# Mutating a minibinder against a MarR family regulator

The target is a MarR family transcriptional regulator.

Target sequence: MRLTSHDLRELKILKYYRLTRKWACKTYGLTDAELELLIFLDCQNRFTRQEFIDGTYTMSWDKNRWEKLRREGWIEVWRQRNRTTIKYTVYKTSMKCSQIISRIYRILLGEEDLPTSERSIFYNNKTYTDKVFNKAIDDMIKDPTR

Starting minibinder: HHYSPEEQAEIRDLFRSAVTLIAAEILRERSEAAEAAGEPVEGVNNPREVFRRARRMARRLFRSLGIEVHDDHDDDH

All the structures and binding outcomes here come from computation, and none has been measured.

## Ala18 to Leu

Ala18, in the binder's first helix, rests against the target's Leu14. What happens when it grows into leucine?

The predicted effect is negative, and the variant cannot be placed reliably on the target. The spot may be too tight for a larger side chain, even a hydrophobic one. The starting design remains the parent, the best design so far and the basis for the next mutation.

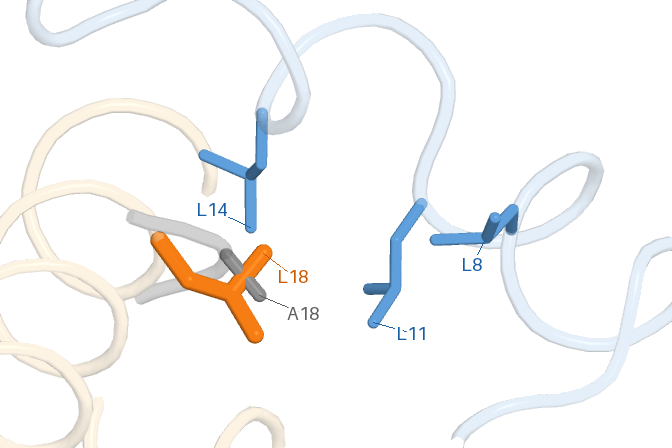
Ala18 to Leu, with the old side chain in gray, the new one in orange, and target Leu8, Leu11 and Leu14 in blue. Dashes in these pictures mark polar contacts in a single prediction; the text counts only contacts that most of the models share.

## Glu25 to Met

Farther along that helix, Glu25 touches the target's Met1 and Arg2. How does uncharged methionine compare?

Its predicted effect is negative, so the parent stays. No clear binding geometry emerges, but one possibility is that an acid suits the positive charge around the target's Arg2 and chain terminus.

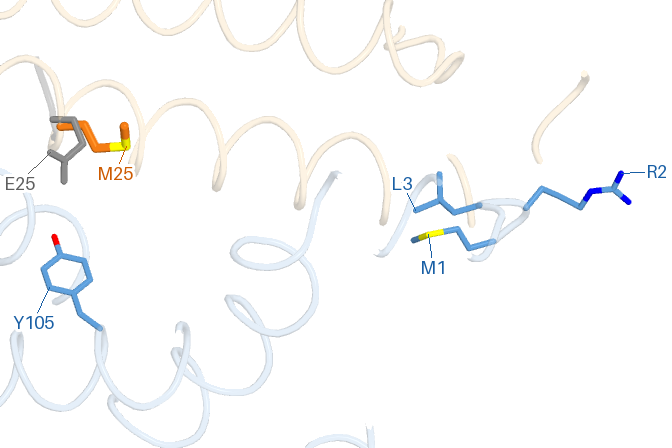
Glu25 to Met beside target Met1, Arg2, Leu3 and Tyr105.

## Leu65 to Ile

Leu65, in the binder's second helix, lies against target Arg9. Does switching to its isomer isoleucine matter?

The predicted effect is neutral, and the mutation is not kept. Ile65 meets target Leu11 instead. Elsewhere, binder Val19 reaches target Tyr57, while the two chains' Leu14 residues part. These hydrophobic gains and losses may simply cancel.

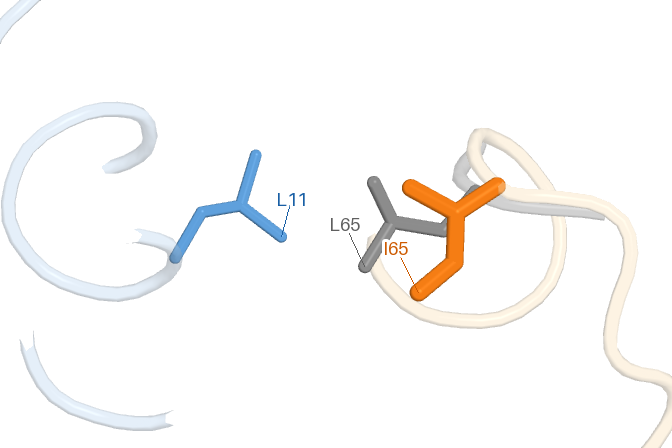
Leu65 to Ile beside target Leu11.

## Asp13 to Trp and Arg28 to Tyr

On the first helix, Asp13 contacts target Arg18, and Arg28 contacts target Cys43. What if they become tryptophan and tyrosine, respectively?

Together they have a negative predicted effect and are dropped. The binder's position becomes uncertain. Added bulk or lost charge could be responsible, at either site or both.

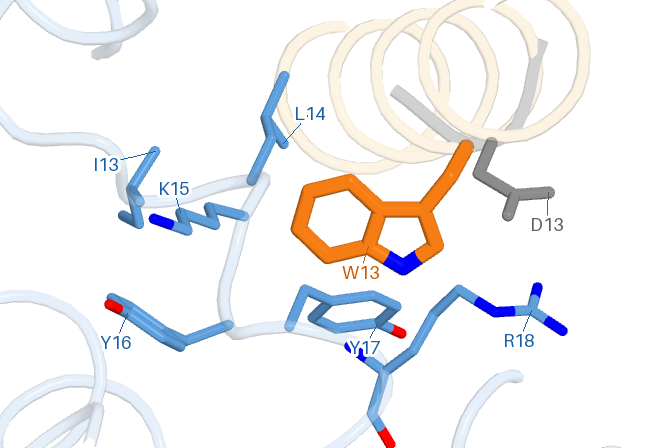
Asp13 to Trp with target residues Ile13 through Arg18.

## Gly43 to Glu

Gly43, in the loop between the binder's helices, hydrogen bonds through its backbone to target Glu51. What does glutamate do here?

The effect is predicted to be negative, with no dependable arrangement of the complex, and glycine stays. The new acid may repel target Glu51, or the loop may need a backbone shape that only glycine adopts easily.

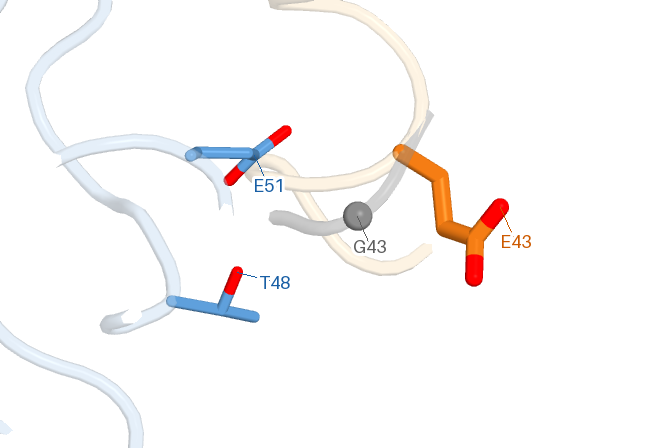
Gly43 to Glu near target Thr48 and Glu51.

## Glu42 to Ile

Next door, binder Glu42 forms a salt bridge with target Arg81 and a hydrogen bond to target Tyr88, nestling among the target's Phe47, Thr48, Tyr88 and Val90. How does isoleucine fare?

The prediction is neutral, leaving the parent in place. Of those partners, Ile42 keeps only Val90. Shifts elsewhere may compensate: binder Glu35 gains a hydrogen bond to target Asn45 and binder Phe51 meets target Thr58, though some contacts with target Phe40 and Gln44 disappear.

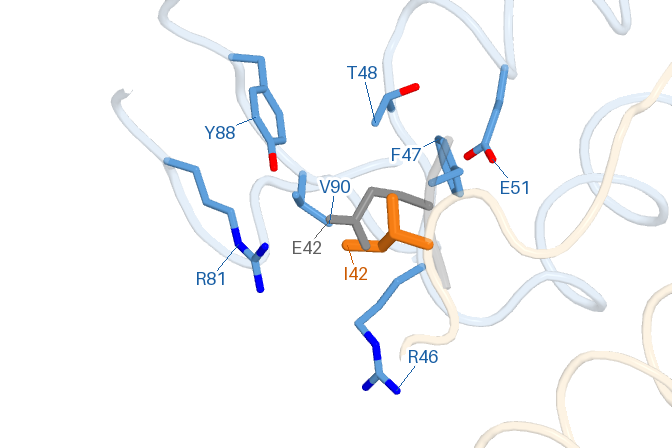
Glu42 to Ile among target Phe47, Arg81, Tyr88 and Val90.

## Thr20 to Phe

Thr20, midway along the first helix, touches target Glu36. What comes of putting a phenylalanine ring there?

The predicted effect is strongly positive. Phe20 retains the contact with target Glu36 and extends to target Tyr17 and Ile39. The ring probably covers a hydrophobic patch that threonine is too short to reach. This variant becomes the parent.

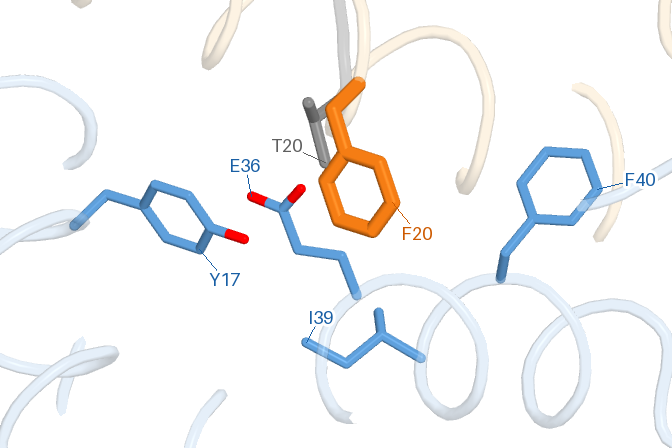
Thr20 to Phe with target Tyr17, Glu36, Ile39 and Phe40.

## Pro40 to Asp

In the binder's loop, Pro40 only grazes the target's Arg81 and Arg83. How does aspartate do beside these arginines?

It has a strongly negative predicted effect and is discarded. The model offers no trustworthy placement for the variant. Proline restricts the backbone, and its role in shaping the loop may outweigh any attraction between opposite charges.

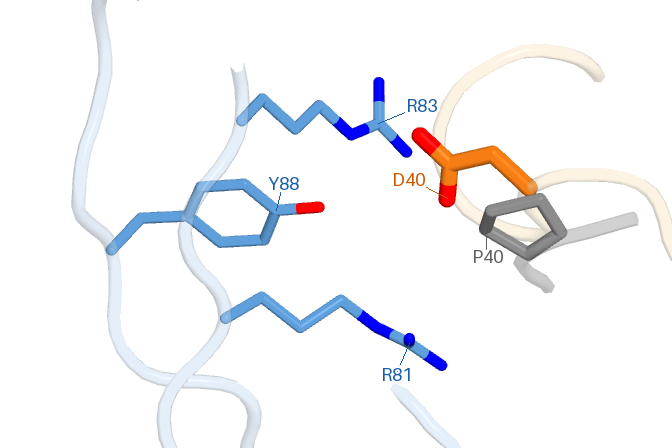
Pro40 to Asp near target Arg81, Arg83 and Tyr88.

## Leu21 to Val

Leu21, on the first helix, leans on target Tyr17. What follows from shortening it to valine?

The prediction is strongly negative, with the binding geometry unresolved, so leucine stays. Valine may fall short of the tyrosine ring, and its branching near the backbone is also less favorable in a helix.

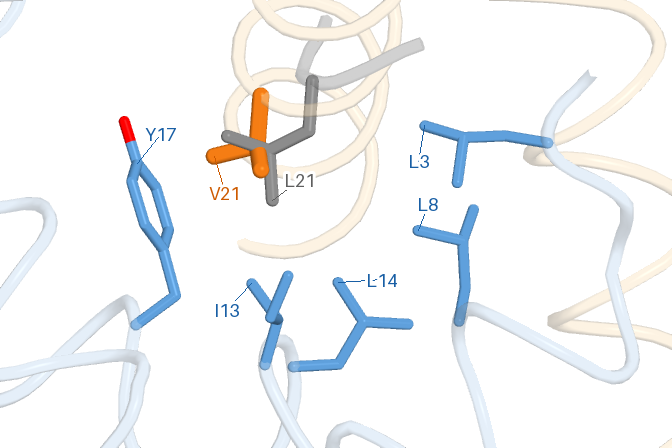
Leu21 to Val with target Leu3, Leu14 and Tyr17.

## Leu61 to Met

In the current parent, Leu61 of the second helix has no consistent partner on the target. Does methionine make a difference?

It does: the predicted effect is positive, and Met61 joins Phe20 in the parent. The new side chain brushes target Glu10 and Leu14. Its flexibility may help it fit, although such light contacts do not fully explain the gain.

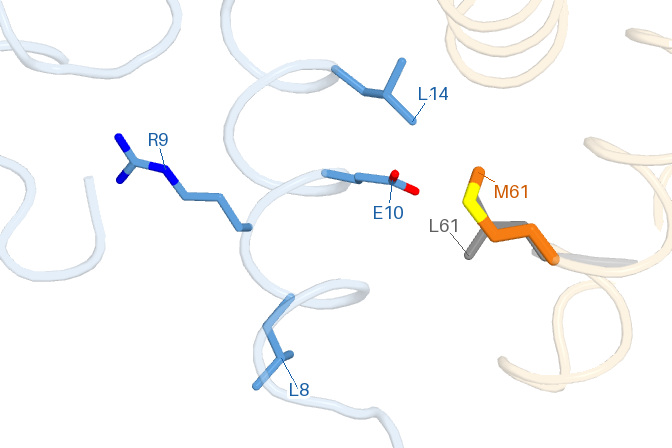
Leu61 to Met near target Leu8, Arg9, Glu10 and Leu14.

## Pro40 to Asp alongside Met61

Binder Pro40 now makes just a glancing contact with target Arg83. How does aspartate behave in this parent?

Once more the predicted effect is strongly negative, and the complex is poorly defined. Proline stays. The same result in both parents supports the idea that it matters for the loop's shape.

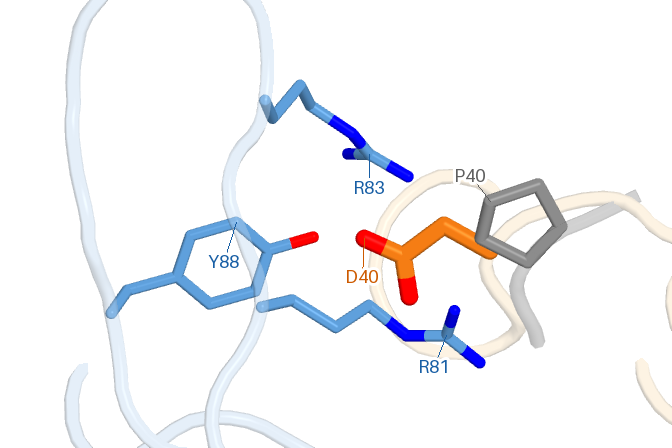
Pro40 to Asp with target Arg81, Arg83 and Tyr88.

## Arg28 to Phe

Arg28 of the first helix still lies against target Cys43. What if it alone changes, to phenylalanine?

A strongly negative effect is predicted, with no settled position for the binder, and the parent stands. Both variants with a ring here have lost ground, suggesting that the site prefers a flexible or charged side chain, though the earlier one also changed Asp13.

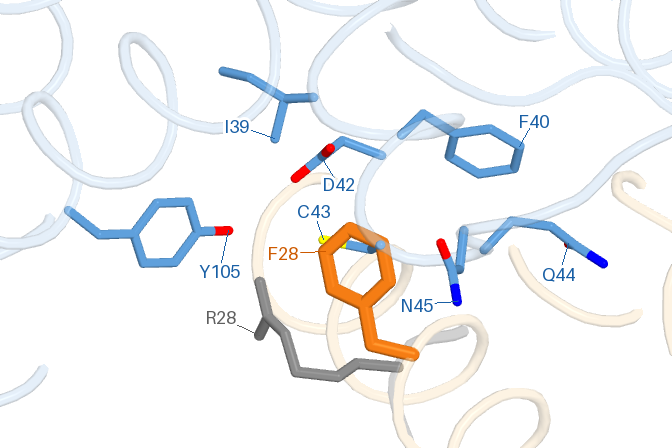
Arg28 to Phe near target Asp42, Cys43, Gln44 and Tyr105.

## Gly43 to Tyr

The backbone of loop residue Gly43 still hydrogen bonds to target Glu51. How does uncharged tyrosine do in its place?

The predicted effect is strongly negative, and glycine is retained. The variant's contacts cannot be read with confidence. Charge repulsion cannot account for both glutamate and tyrosine, so limited room or backbone geometry is the likelier common cause.

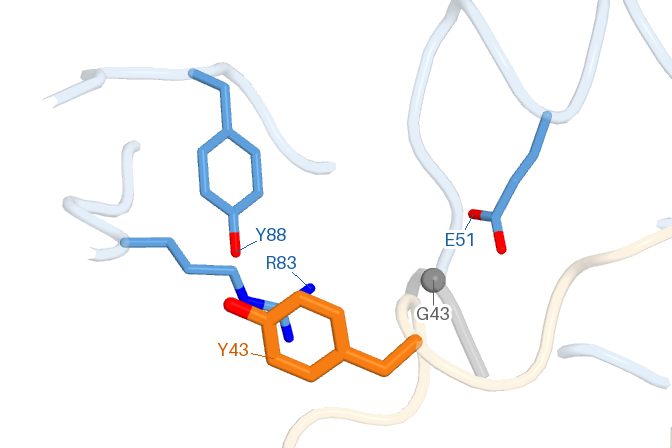
Gly43 to Tyr near target Glu51, Arg83 and Tyr88.

## Leu14 to Met and Leu27 to Ala

On the first helix, binder Leu14 touches the target's own Leu14, and binder Leu27 touches target Phe40. What happens with methionine at 14 and alanine at 27?

The pair's predicted effect is positive, and both enter the parent. Met14 spans target Leu14 and Lys15, while Ala27 meets target Phe40 and Gln44. Binder Asp13, Val50 and Ile67 also gain contacts with target Arg18, Phe40 and Leu11, respectively. The binder may be settling more snugly, but neither mutation can be credited alone.

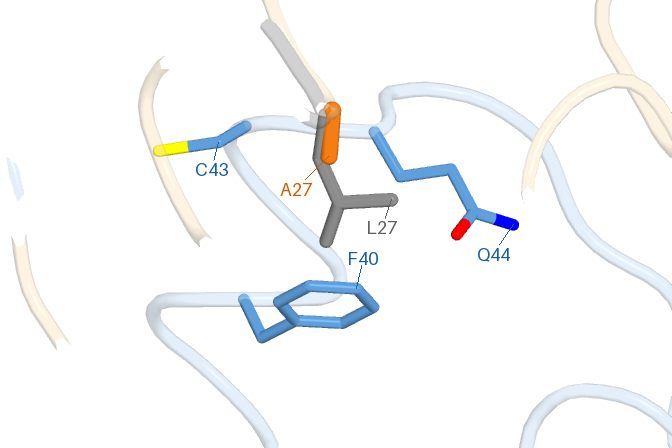
Leu27 to Ala with target Phe40, Cys43 and Gln44.

## Ala23 to Tyr

Ala23, in the first helix, is just within reach of target Phe40. What does tyrosine do opposite that ring?

Its predicted effect is strongly negative, so alanine stays. Tyr23 does contact target Phe40, but binder Val50 and Phe51 lose their hold on it, and binder Ile67 leaves target Leu11. The tyrosine seems to crowd the second helix away.

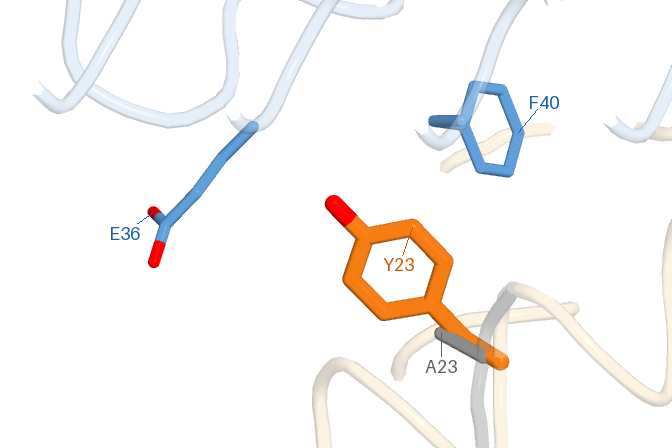
Ala23 to Tyr beside target Glu36 and Phe40.

## Phe20 to Asn and Leu65 to Ile

Phe20 of the first helix now touches target Tyr17, Glu36, Ile39 and Met59, while Leu65 of the second has no lasting contact. How do asparagine at 20 and isoleucine at 65 fare together?

The predicted effect is negative, and neither is kept. Asn20 hydrogen bonds to target Glu36 but loses the ring's other partners. Ile65 meets target Leu11 as binder Ile67 lets go of it. Losing the ring is the likelier cause, since Leu65 to Ile alone was neutral, albeit in an earlier parent.

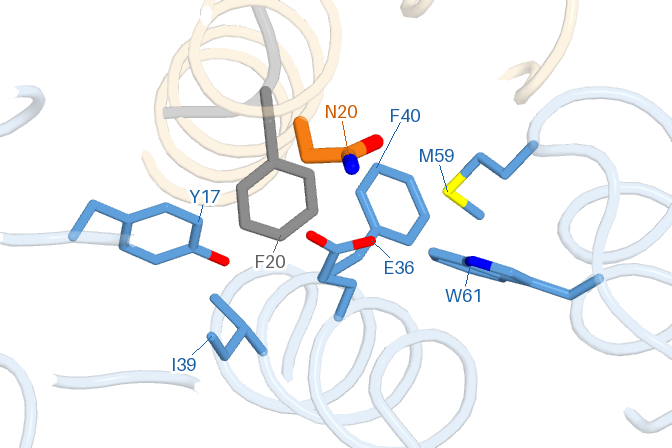
Phe20 to Asn among target Tyr17, Glu36, Ile39 and Met59.

## Arg16 to Val

Arg16, on the first helix, makes no regular contact with the target. Does replacing it with valine matter?

Yes, the predicted effect is strongly negative, and arginine stays. Val16 finds no stable partner either. Binder Asp13 gains a salt bridge with target Arg18, while binder Phe20 and Pro40 lose target Met59 and Arg83, respectively. These shifts do not clearly explain the result; valine's weaker preference for helices may contribute.

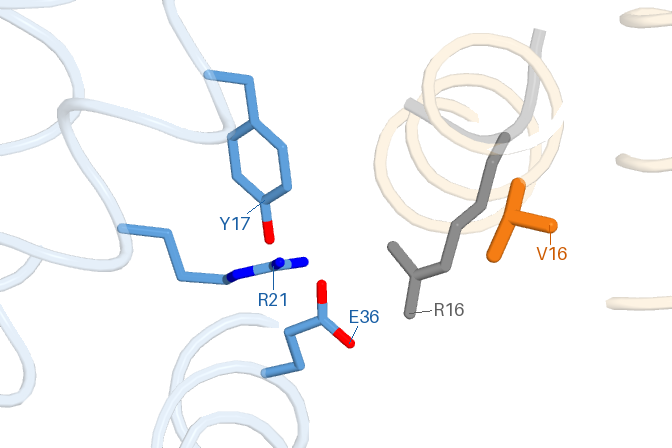
Arg16 to Val near target Tyr17, Arg21 and Glu36.

## Glu42 to Tyr

In the binder's loop, Glu42 still bonds with target Arg81 and Tyr88 and touches target Phe47, Thr48 and Val90. What does tyrosine change?

The predicted effect is neutral, and the parent is retained. Tyr42 gives up the polar bonds and lies against target Arg46, Phe47 and Val90, while binder Glu35 loses its salt bridge to that Arg46. The ring's broad surface may offset those losses.

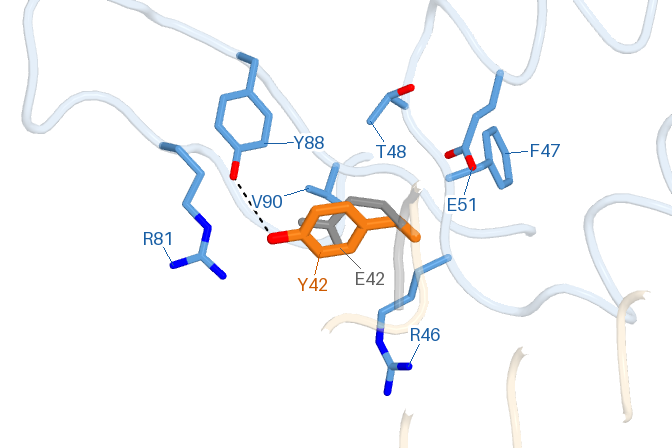
Glu42 to Tyr among target Arg46, Phe47, Arg81 and Val90.

## Glu42 to Asp

What if the same glutamate, with its links to target Arg81 and Tyr88, is shortened to aspartate?

This too comes out neutral in the prediction, so glutamate stays. Asp42 keeps the salt bridge and touches target Phe47 and Val90, but loses target Thr48 and Tyr88. With isoleucine, tyrosine and aspartate all tolerated, neither of glutamate's polar bonds appears essential.

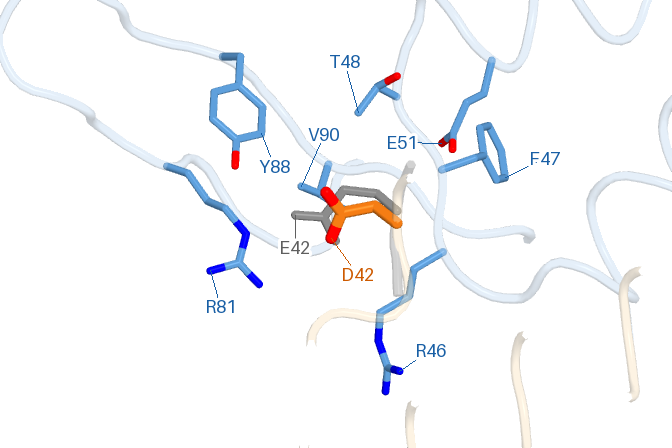
Glu42 to Asp among target Phe47, Arg81, Tyr88 and Val90.

## The resulting design

The best design carries Leu14 to Met, Thr20 to Phe, Leu27 to Ala and Leu61 to Met. Relative to the start, their combined predicted effect is strongly positive, and the interface is modelled with confidence.

Final sequence: HHYSPEEQAEIRDMFRSAVFLIAAEIARERSEAAEAAGEPVEGVNNPREVFRRARRMARRMFRSLGIEVHDDHDDDH

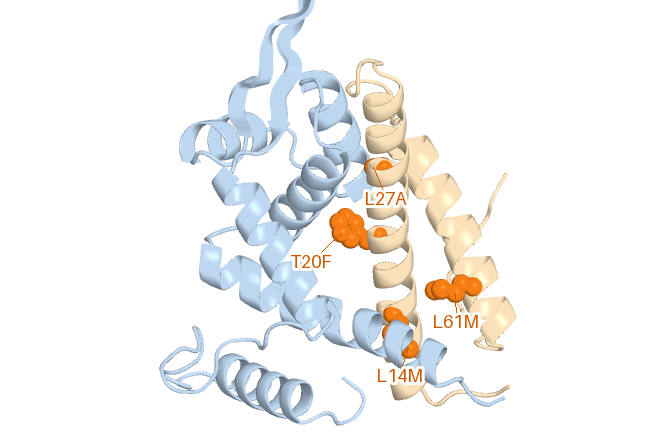
The whole final complex, with the target in pale blue, the binder in pale orange and the mutated side chains as orange spheres.

## What this target wants from a binder

The predictions favor a first helix that lays hydrophobic side chains across the target's Leu14, Tyr17, Ile39 and Phe40. The clearest preference is for a ring at binder position 20, supported by leucine at 21. Methionine at 14 with alanine at 27 is favored as a pair, and methionine at 61 helps on the second helix. Binder positions 18 and 23 do better small, the latter apparently leaving target Phe40 open to binder Val50 and Phe51.

In the binder's loop, the predictions favor keeping Pro40 and Gly43, probably for their backbone shapes, while position 42 accepts varied chemistry despite its many contacts. They argue against a ring at 28, methionine in place of the acid at 25, and valine at 16 or 21. A residue with little target contact, such as binder Arg16 or Pro40, should not be assumed free to change.